# Reshaping a nanobody against a Symmachiella BON domain protein

Our target is a BON domain protein from Symmachiella, possibly one domain of a longer chain: MPGLVREDRKRNRLNSRDAEIEESVLENLRATSISFGESIACQCQDGRLVLTGTLPSYYHKQLAQEIAGQVEGVRVVINQIQVDFAKSSRPR

The starting binder is a nanobody of 115 residues: EVQLVESGGGLVQAGESLRLSCAASGSTSNILLWGWYRQPPGKQREGVAAIFNTDVAIYAESVKGRFAISKANAKNTVYLQMNSLRPEDTAVYYCKVLRNAQGYWGQGTQVTVSS

Folding the sequences together gives this model.
């Protein structure tokens, strides 16, 4: 019985440190813009942070990348956010 | 708690320059970034420029090459140098800081660019 529990705890993505990093990144993004909080997802594995989602400009994509990179524990940001100029018209 | 005061706005003609200032007071340690935003008449607020505590600066495409953001850490002040102003730059300009995952806004300063 104990061996199965230990192997399950070595999951590739989730540990408490990675989850704390994800939460901190999302908090900073939301504080910057409501649309960041609604449009961006992130996943962290061993300090490698992947950003996904859709934003209305390269300015927003670059801003999100730099904000995420400033969070303690982030070693690298892999920015997979797509830029879609049609998203720029929604009021917030 | 951070309090922000913008200044430097006014009425200018197209092609002229203005420099905006934003002074922060209160609990100003651990500011991650300073941002300038603007709200044109009848439109929603949009990002213009940001500078991080690492001195990395980013700009909206519409202002690249014309605007420059800088900061004076000793004065807890950020600046926006706005050159080659155009009528479409007319807006209320707001300063924002991000500190400890909290966003703080100034009251805004009006910039009007006539043709």
């Amino acid at each position: 019985m104990p061996g199965l529990v230990r192997e399950d705890r070595k999951r590739n993505r989730l540990n408490s440190r990675d989850a704390e990093i994800e939460e901190s990144v999302l908090e900073n993004l939301r504080a910057t813009s409501i649309s960041f909080g609604e449009s961006i997802a992130c996943q962290c594995q061993d300090g490698r942070l992947v950003l996904t989602g859709t934003l209305p400009s390269y300015y927003h994509k670059q801003l999100a990348q730099e904000i995420a990179g400033q969070v303690e524990g982030v070693r690298v940001v892999i920015n997979q956010i797509q830029v879609d100029f049609a998203k720029s018209s929604r009021p917030r | 708690e951070v309090q922000l005061v913008e200044s430097g706005g006014g009425l200018v003609q197209a092609g002229e320059s203005l420099r905006l200032s934003c002074a922060a007071s209160g609990s100003t340690s651990n500011i991650l970034l300073w941002g300038w935003y603007r709200q044109p008449p009848g439109k929603q607020r949009e990002g213009v420029a940001a500078i991080f505590n690492t001195d990395v600066a980013i700009y909206a495409e519409s202002v690249k090459g014309r605007f420059a953001i800088s900061k004076a850490n000793a004065k807890n002040t950020v600046y926006l140098q706005m050159n080659s102003l155009r009528p479409e730059d007319t807006a209320v300009y707001y300063c924002k800081v991000l500190r400890n995952a909290q966003g703080y806004w100034g009251q805004g300063t009006q910039v009007t660019v006539s043709s």

The site is mostly helical, taking in target residues N28 to T32 and a second stretch from Y59 to Q70. The binder's CDR2 faces the second stretch, CDR3 faces the first, and CDR1 reaches target I67 and Q70. Numbering is sequential along each chain, not by an antibody scheme, and every mutation is in the binder.

All the structures and outcomes here are computed predictions, and none comes from an assay. Each round is compared with the parent sequence, the best design up to that point.

## Round 1

We begin in CDR2 with F52Y, V56I and I58V. Binder F52 rests on target L63, E66 and I67, binder V56 on target E66, and binder I58 on target Y59, Q62 and L63.

The combination is predicted to weaken binding greatly, and no reliable pose emerges. An added hydroxyl and reshaped aliphatic side chains may disturb a close fit, but we cannot separate their effects.

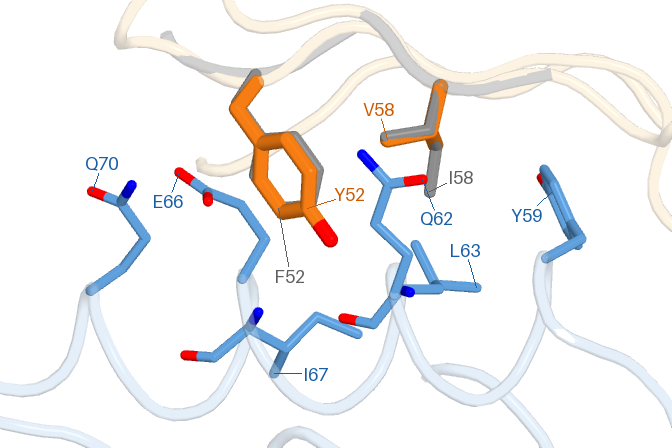
F52Y and I58V, overlaid on the parent's pose beside target Y59, Q62, L63, E66, I67 and Q70, with old side chains gray, new ones orange and the target blue. Each close-up shows one of several predicted models, with close polar atoms joined by dashes; the discussion ignores those that don't recur across predictions.

## Round 2

Next come L32H, Y59H, K96R and A101S. Binder L32 lies against target Q70, and binder K96 hydrogen-bonds to the backbone of target A31 and T32. Binder Y59 grazes the target's own Y59, and binder A101 grazes target E27, N28 and A31.

This variant is inferior by the score. The serine gains a hydrogen bond to target N28, but the arginine loses the one to target T32 and the histidine at 32 hardly reaches target Q70. Those losses may outweigh the gain.

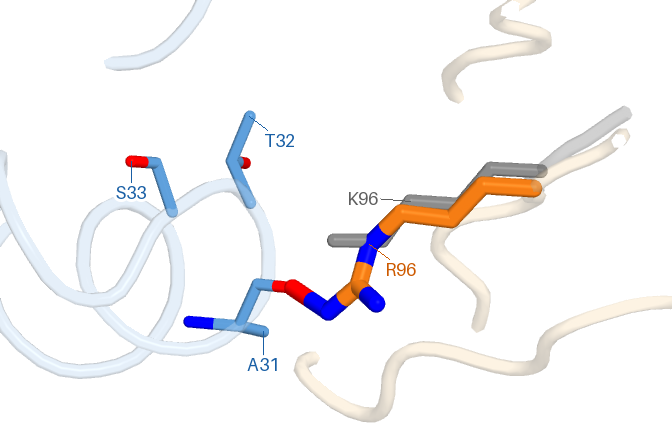
K96R beside target A31, T32 and S33.

## Round 3

F52V and I58A shrink two side chains covering the target helix around L63, while Y59W enlarges one that only brushes target Y59.

The variant badly underperforms in silico, with its position left uncertain. Lost hydrophobic surface is a plausible cause, although the tryptophan may contribute.

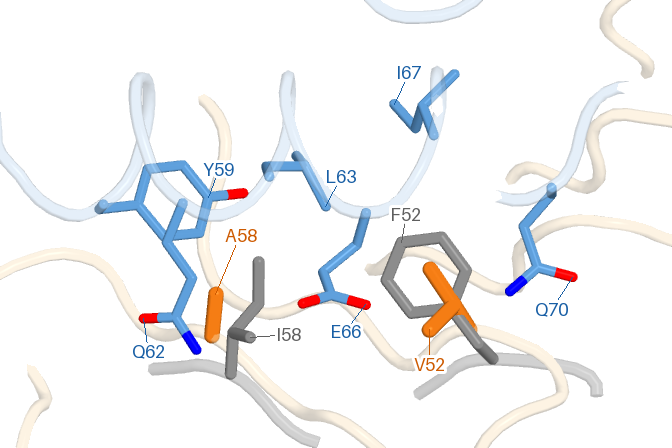
F52V and I58A with target Y59, Q62, L63, E66, I67 and Q70.

## Round 4

Now we try L33F, T54E and L98A. Binder L33 sits on target I67, binder T54 skims target E66 and Q70, and binder L98 leans on target N28 and A31.

The set is computed to be highly unfavorable, and the model cannot place the binder with confidence. The phenylalanine might crowd target I67, or the glutamate might repel target E66.

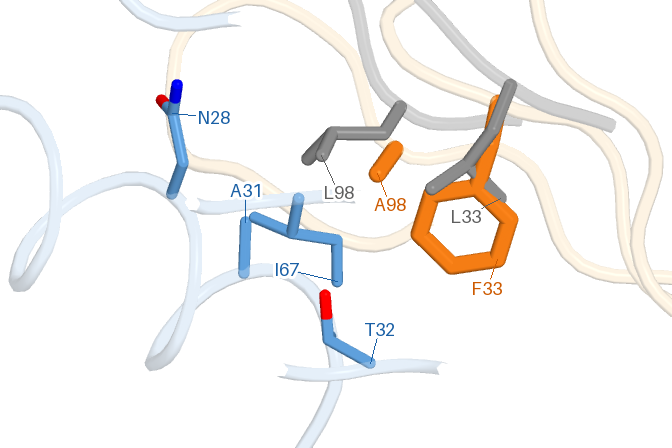
L98A and L33F near target N28, A31, T32 and I67.

## Round 5

Here L98A is paired with Q102R. Binder L98 contacts target N28 and A31, whereas binder Q102 only just reaches target A31.

The pair is predicted to strengthen binding and becomes the parent sequence. The alanine still meets target A31, and the arginine remains peripheral. Binder L32 switches from target Q70 to N28, the backbone of binder A49 hydrogen-bonds to target Y59, and binder I58 adds target E66. Binder K96 gives up its bond to target A31.

Perhaps the smaller side chain lets the nanobody settle differently. Either way, L98A is tolerated here, which casts suspicion on its companions in round 4.

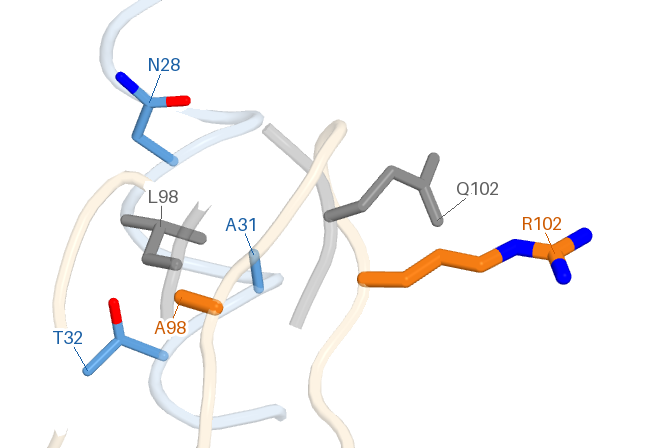
L98A and Q102R with target N28, A31 and T32.

## Round 6

Consider A50H, F52A and G103N. Binder A50 lies at the edge of target Y59 and L63, and binder F52 now spans target L63, E66, I67 and Q70. Binder G103 shares a main-chain hydrogen bond with target A31.

This design is predicted to bind much more weakly and has no dependable pose. Removing the broad aromatic contact could explain it, as could crowding by the histidine.

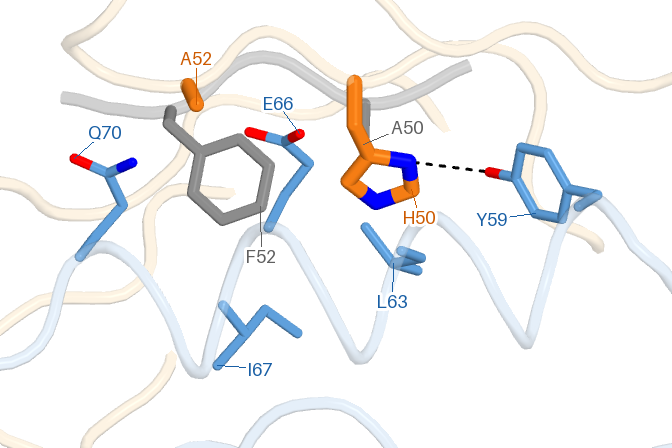
F52A and A50H with target Y59, L63, E66, I67 and Q70.

## Round 7

L33T changes the leucine resting on target I67, and A101Y changes an alanine now against target E27.

By the score, the pair is far inferior, and its docking is unresolved. Threonine offers less hydrophobic surface, and tyrosine may need more room than is available.

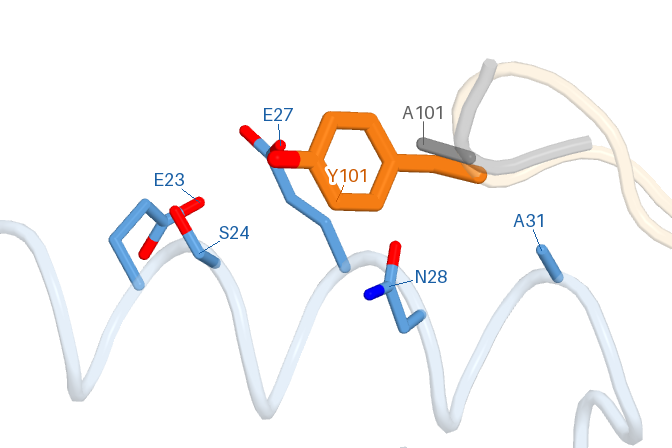
A101Y, superimposed on the parent's pose, near target E23, S24, E27, N28 and A31.

## Round 8

We turn to T54N, Y59F and G103P. Binder T54 now touches and hydrogen-bonds to target Q70, binder Y59 grazes target Y59, and binder G103 has its backbone bond to target A31.

The variant outperforms the parent sequence in silico, so all three mutations carry forward. The asparagine keeps the bond to target Q70, and the phenylalanine stays marginal. Proline, lacking a backbone NH, trades the glycine's bond for contact with target T32. Binder A98 also reaches that threonine, while binder K96 retains only its hydrogen bond there. A stiffer CDR3 may help, though no mutation is isolated.

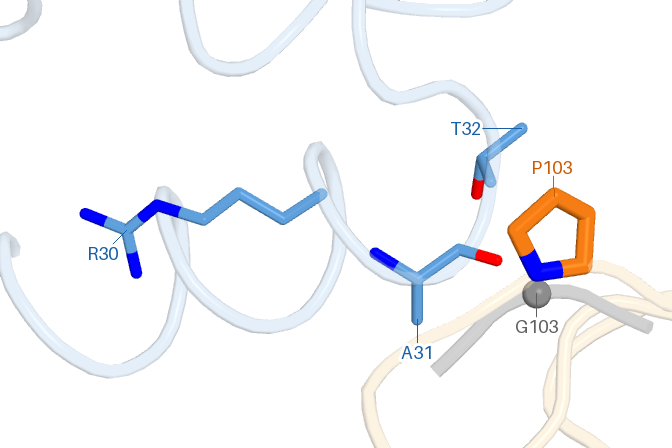
G103P beside target R30, A31 and T32.

## Round 9

This round combines L32F, N54D, I58Y and A101F. Binder L32 meets target N28, binder N54 bonds to target Q70, and binder I58 covers target Y59, Q62 and E66. Binder A101 brushes target R30 and A31.

Predicted binding weakens sharply, and no convincing complex forms. Three new rings may be too bulky, and the aspartate brings negative charge near target E66.

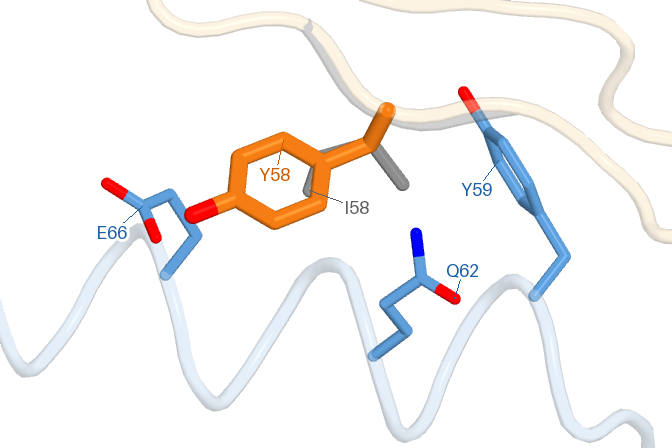
I58Y, placed on the parent's pose, with target Y59, Q62 and E66.

## Round 10

Take L33W, F52H, I58H and K96Q. Binder L33, F52 and I58 line the target helix from Y59 to Q70, and binder K96 bonds to the backbone of target T32.

Together they are computed to be strongly unfavorable, leaving the pose in doubt. Polar histidines may suit this surface poorly, but with so many contacts altered we cannot single out a cause.

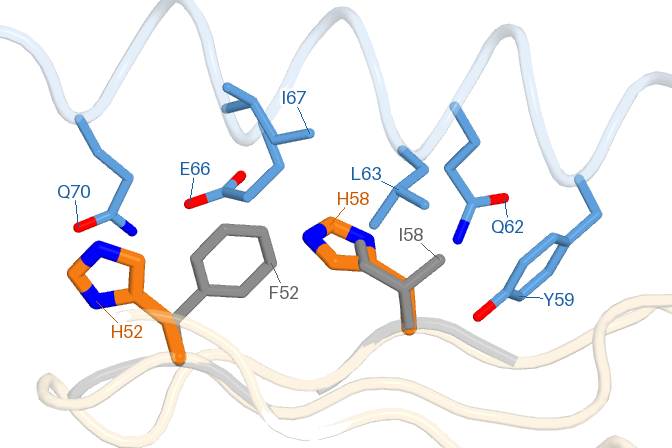
I58H and F52H, overlaid on the parent's pose, with target Y59, Q62, L63, E66, I67 and Q70.

## Round 11

I58Y now comes with A98D. The isoleucine lies across target Y59, Q62 and E66, and the alanine against target T32.

The pair underperforms by a wide margin in silico, without a trustworthy pose. Tyrosine may overfill its space, or aspartate may be costly to bury.

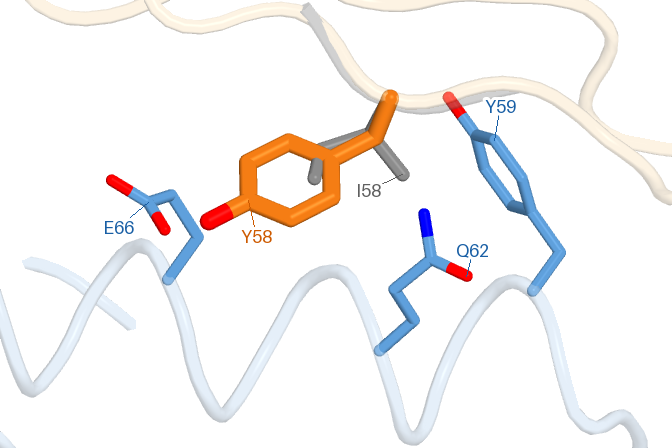
I58Y, superimposed on the parent's pose, beside target Y59, Q62 and E66.

## Round 12

Our mutations are V56R, F59S and P103D. Binder V56 contacts target E66, binder F59 skims target Y59 and Q62, and binder P103 rests on target T32.

The variant is predicted to bind far more weakly. The arginine does form a salt bridge with target E66, but the aspartate only grazes target A31 and T32, and the serine stays peripheral. Losing the proline's packing may matter; a new salt bridge evidently does not guarantee a better prediction.

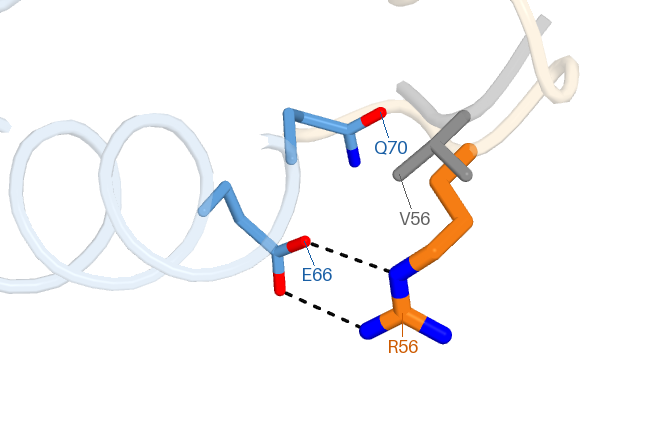
V56R with target E66 and Q70.

## Round 13

R99K and R102L alter two CDR3 arginines at the rim. Both brush target A31, and binder R102 also skims target R30.

The change is computed to be unfavorable. The lysine has no lasting target contact, the leucine grazes target A31, and binder P103 slips off target T32. These rim residues may influence how the loop sits.

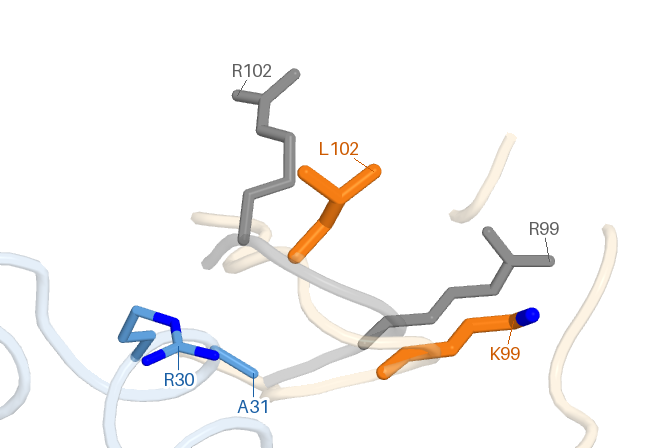
R102L and R99K near target R30 and A31.

## Round 14

Now for L32V, N54D and A98N. Binder L32 touches target N28, binder N54 hydrogen-bonds to target Q70, and binder A98 sits against target T32.

This design is much inferior by the score and cannot be reliably positioned. Aspartate cannot donate a hydrogen bond as asparagine can, though the shorter valine or the larger residue at 98 could also be responsible.

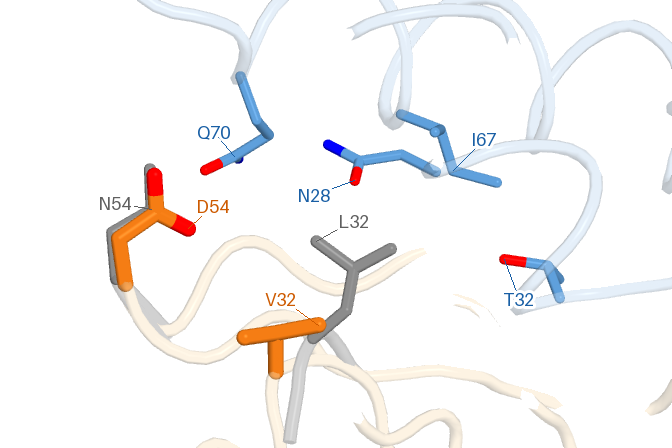
L32V and N54D, placed on the parent's pose, with target N28, T32, I67 and Q70.

## Round 15

F52H and I58V revisit the binder residues that together cover target Y59, Q62, L63, E66, I67 and Q70.

They are predicted to weaken binding severely, with no settled pose. Since nothing else changes, at least one of these substitutions is poorly tolerated, probably through lost hydrophobic packing.

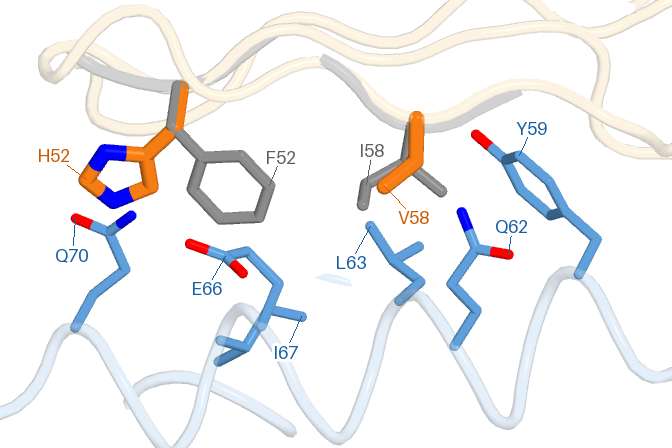
I58V and F52H, overlaid on the parent's pose, with target Y59, Q62, L63, E66, I67 and Q70.

## Round 16

We try N53K, V56T, R99Q and A101T. Binder N53 has no persistent target contact, and binder V56 lies on target E66. Binder R99 and A101 brush target A31, the latter also target R30.

This variant is predicted to bind more tightly and becomes the parent sequence. The mutated positions keep essentially the same contacts, while binder L33 adds target T32. Threonine preserves valine's branched shape with more polarity, which may suit target E66, but the contacts do not clearly explain the gain.

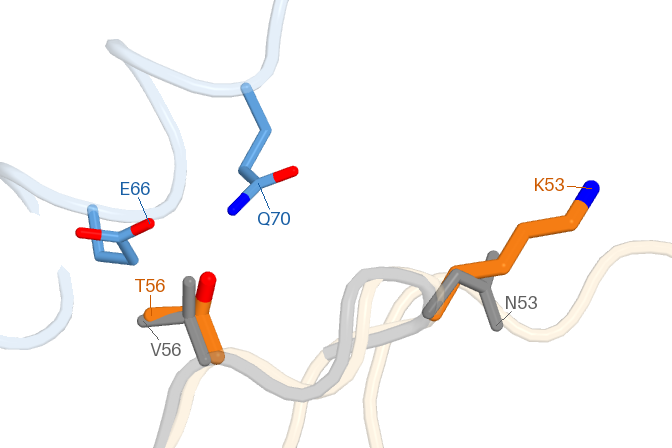
V56T and N53K with target E66 and Q70.

## Round 17

Next are F59L, A98K and R102A. Binder A98 nestles against target A31 and T32. Binder F59 skims target Y59 and Q62, and binder R102 skims target A31.

In silico, the variant underperforms heavily. The lysine hydrogen-bonds to target N28 and keeps target A31, but binder L32 leaves target N28, and binder L33 leaves target T32 and I67. Binder T101 gains target E27, while positions 59 and 102 contribute little. The long lysine may be displacing CDR1.

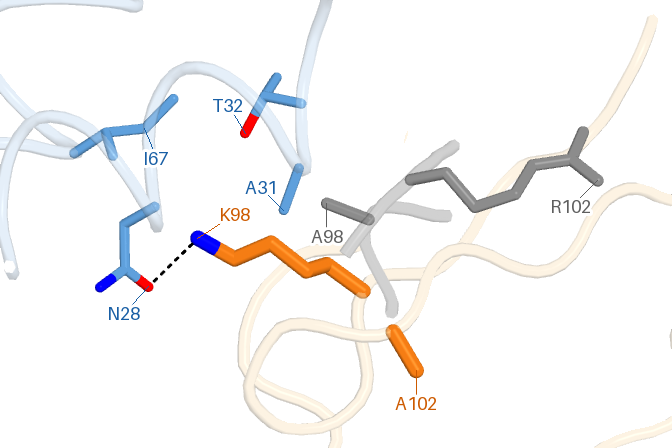
A98K and R102A with target N28, A31, T32 and I67.

## Round 18

F52V and I58G cut back the phenylalanine on target L63, E66, I67 and Q70 and the isoleucine on target Y59, Q62, L63 and E66.

The pair is computed to be very unfavorable, and no credible pose remains. Most likely, too little side chain is left to cover the helix.

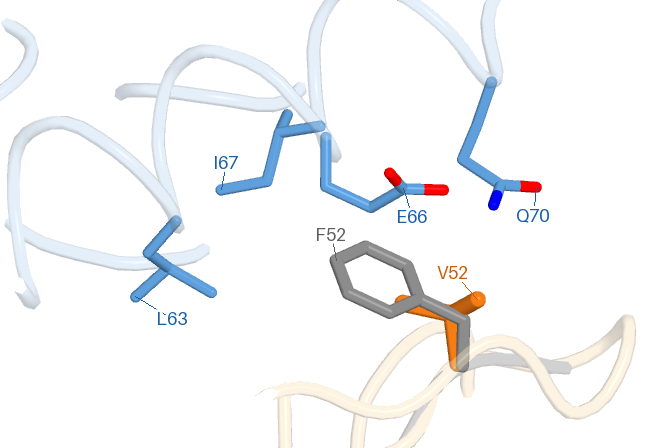
F52V, superimposed on the parent's pose, beside target L63, E66, I67 and Q70.

## The resulting design

The best design comes from round 16. It is far superior to the start by the score and has a confidently predicted interface. It carries N53K, T54N, V56T, Y59F, L98A, R99Q, A101T, Q102R and G103P.

Its sequence is: EVQLVESGGGLVQAGESLRLSCAASGSTSNILLWGWYRQPPGKQREGVAAIFKNDTAIFAESVKGRFAISKANAKNTVYLQMNSLRPEDTAVYYCKVAQNTRPYWGQGTQVTVSS

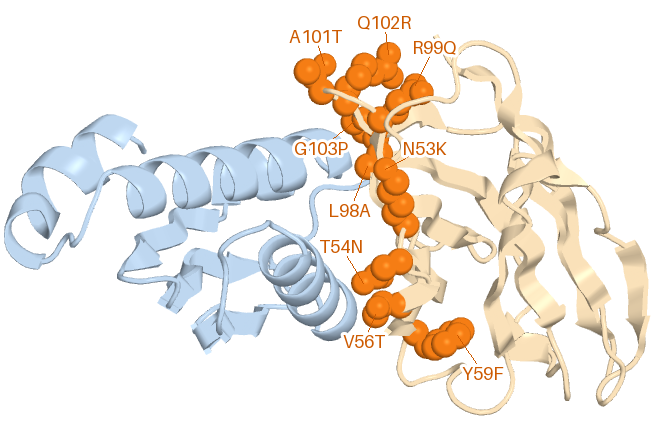
The whole final complex, with the target pale blue, the binder pale orange and side chains that differ from the start as orange spheres.

## What this target wants

The predictions favor hydrophobic cover for the target helix from Y59 to Q70: phenylalanine at binder position 52, isoleucine at 58 and leucine at 33. Every variant changing any of these fares far worse, though always with several mutations at once. Alongside, they favor a compact threonine at binder 56 against target E66 and a neutral asparagine at 54 bonding to target Q70. The backbones of binder A49 and A50 hydrogen-bond to target Y59.

Around target N28, A31 and T32, the predictions favor leucine at binder 32, a small alanine at 98, proline at 103 and lysine at 96 bonding to the target backbone.

They disfavor designs with acidic residues at binder 54, 98 or 103, larger polar residues at 98, or aromatic rings at 101. They also argue against trading established packing for a new hydrogen bond or salt bridge. Since no mutation is tested alone, these preferences remain inferences from combinations.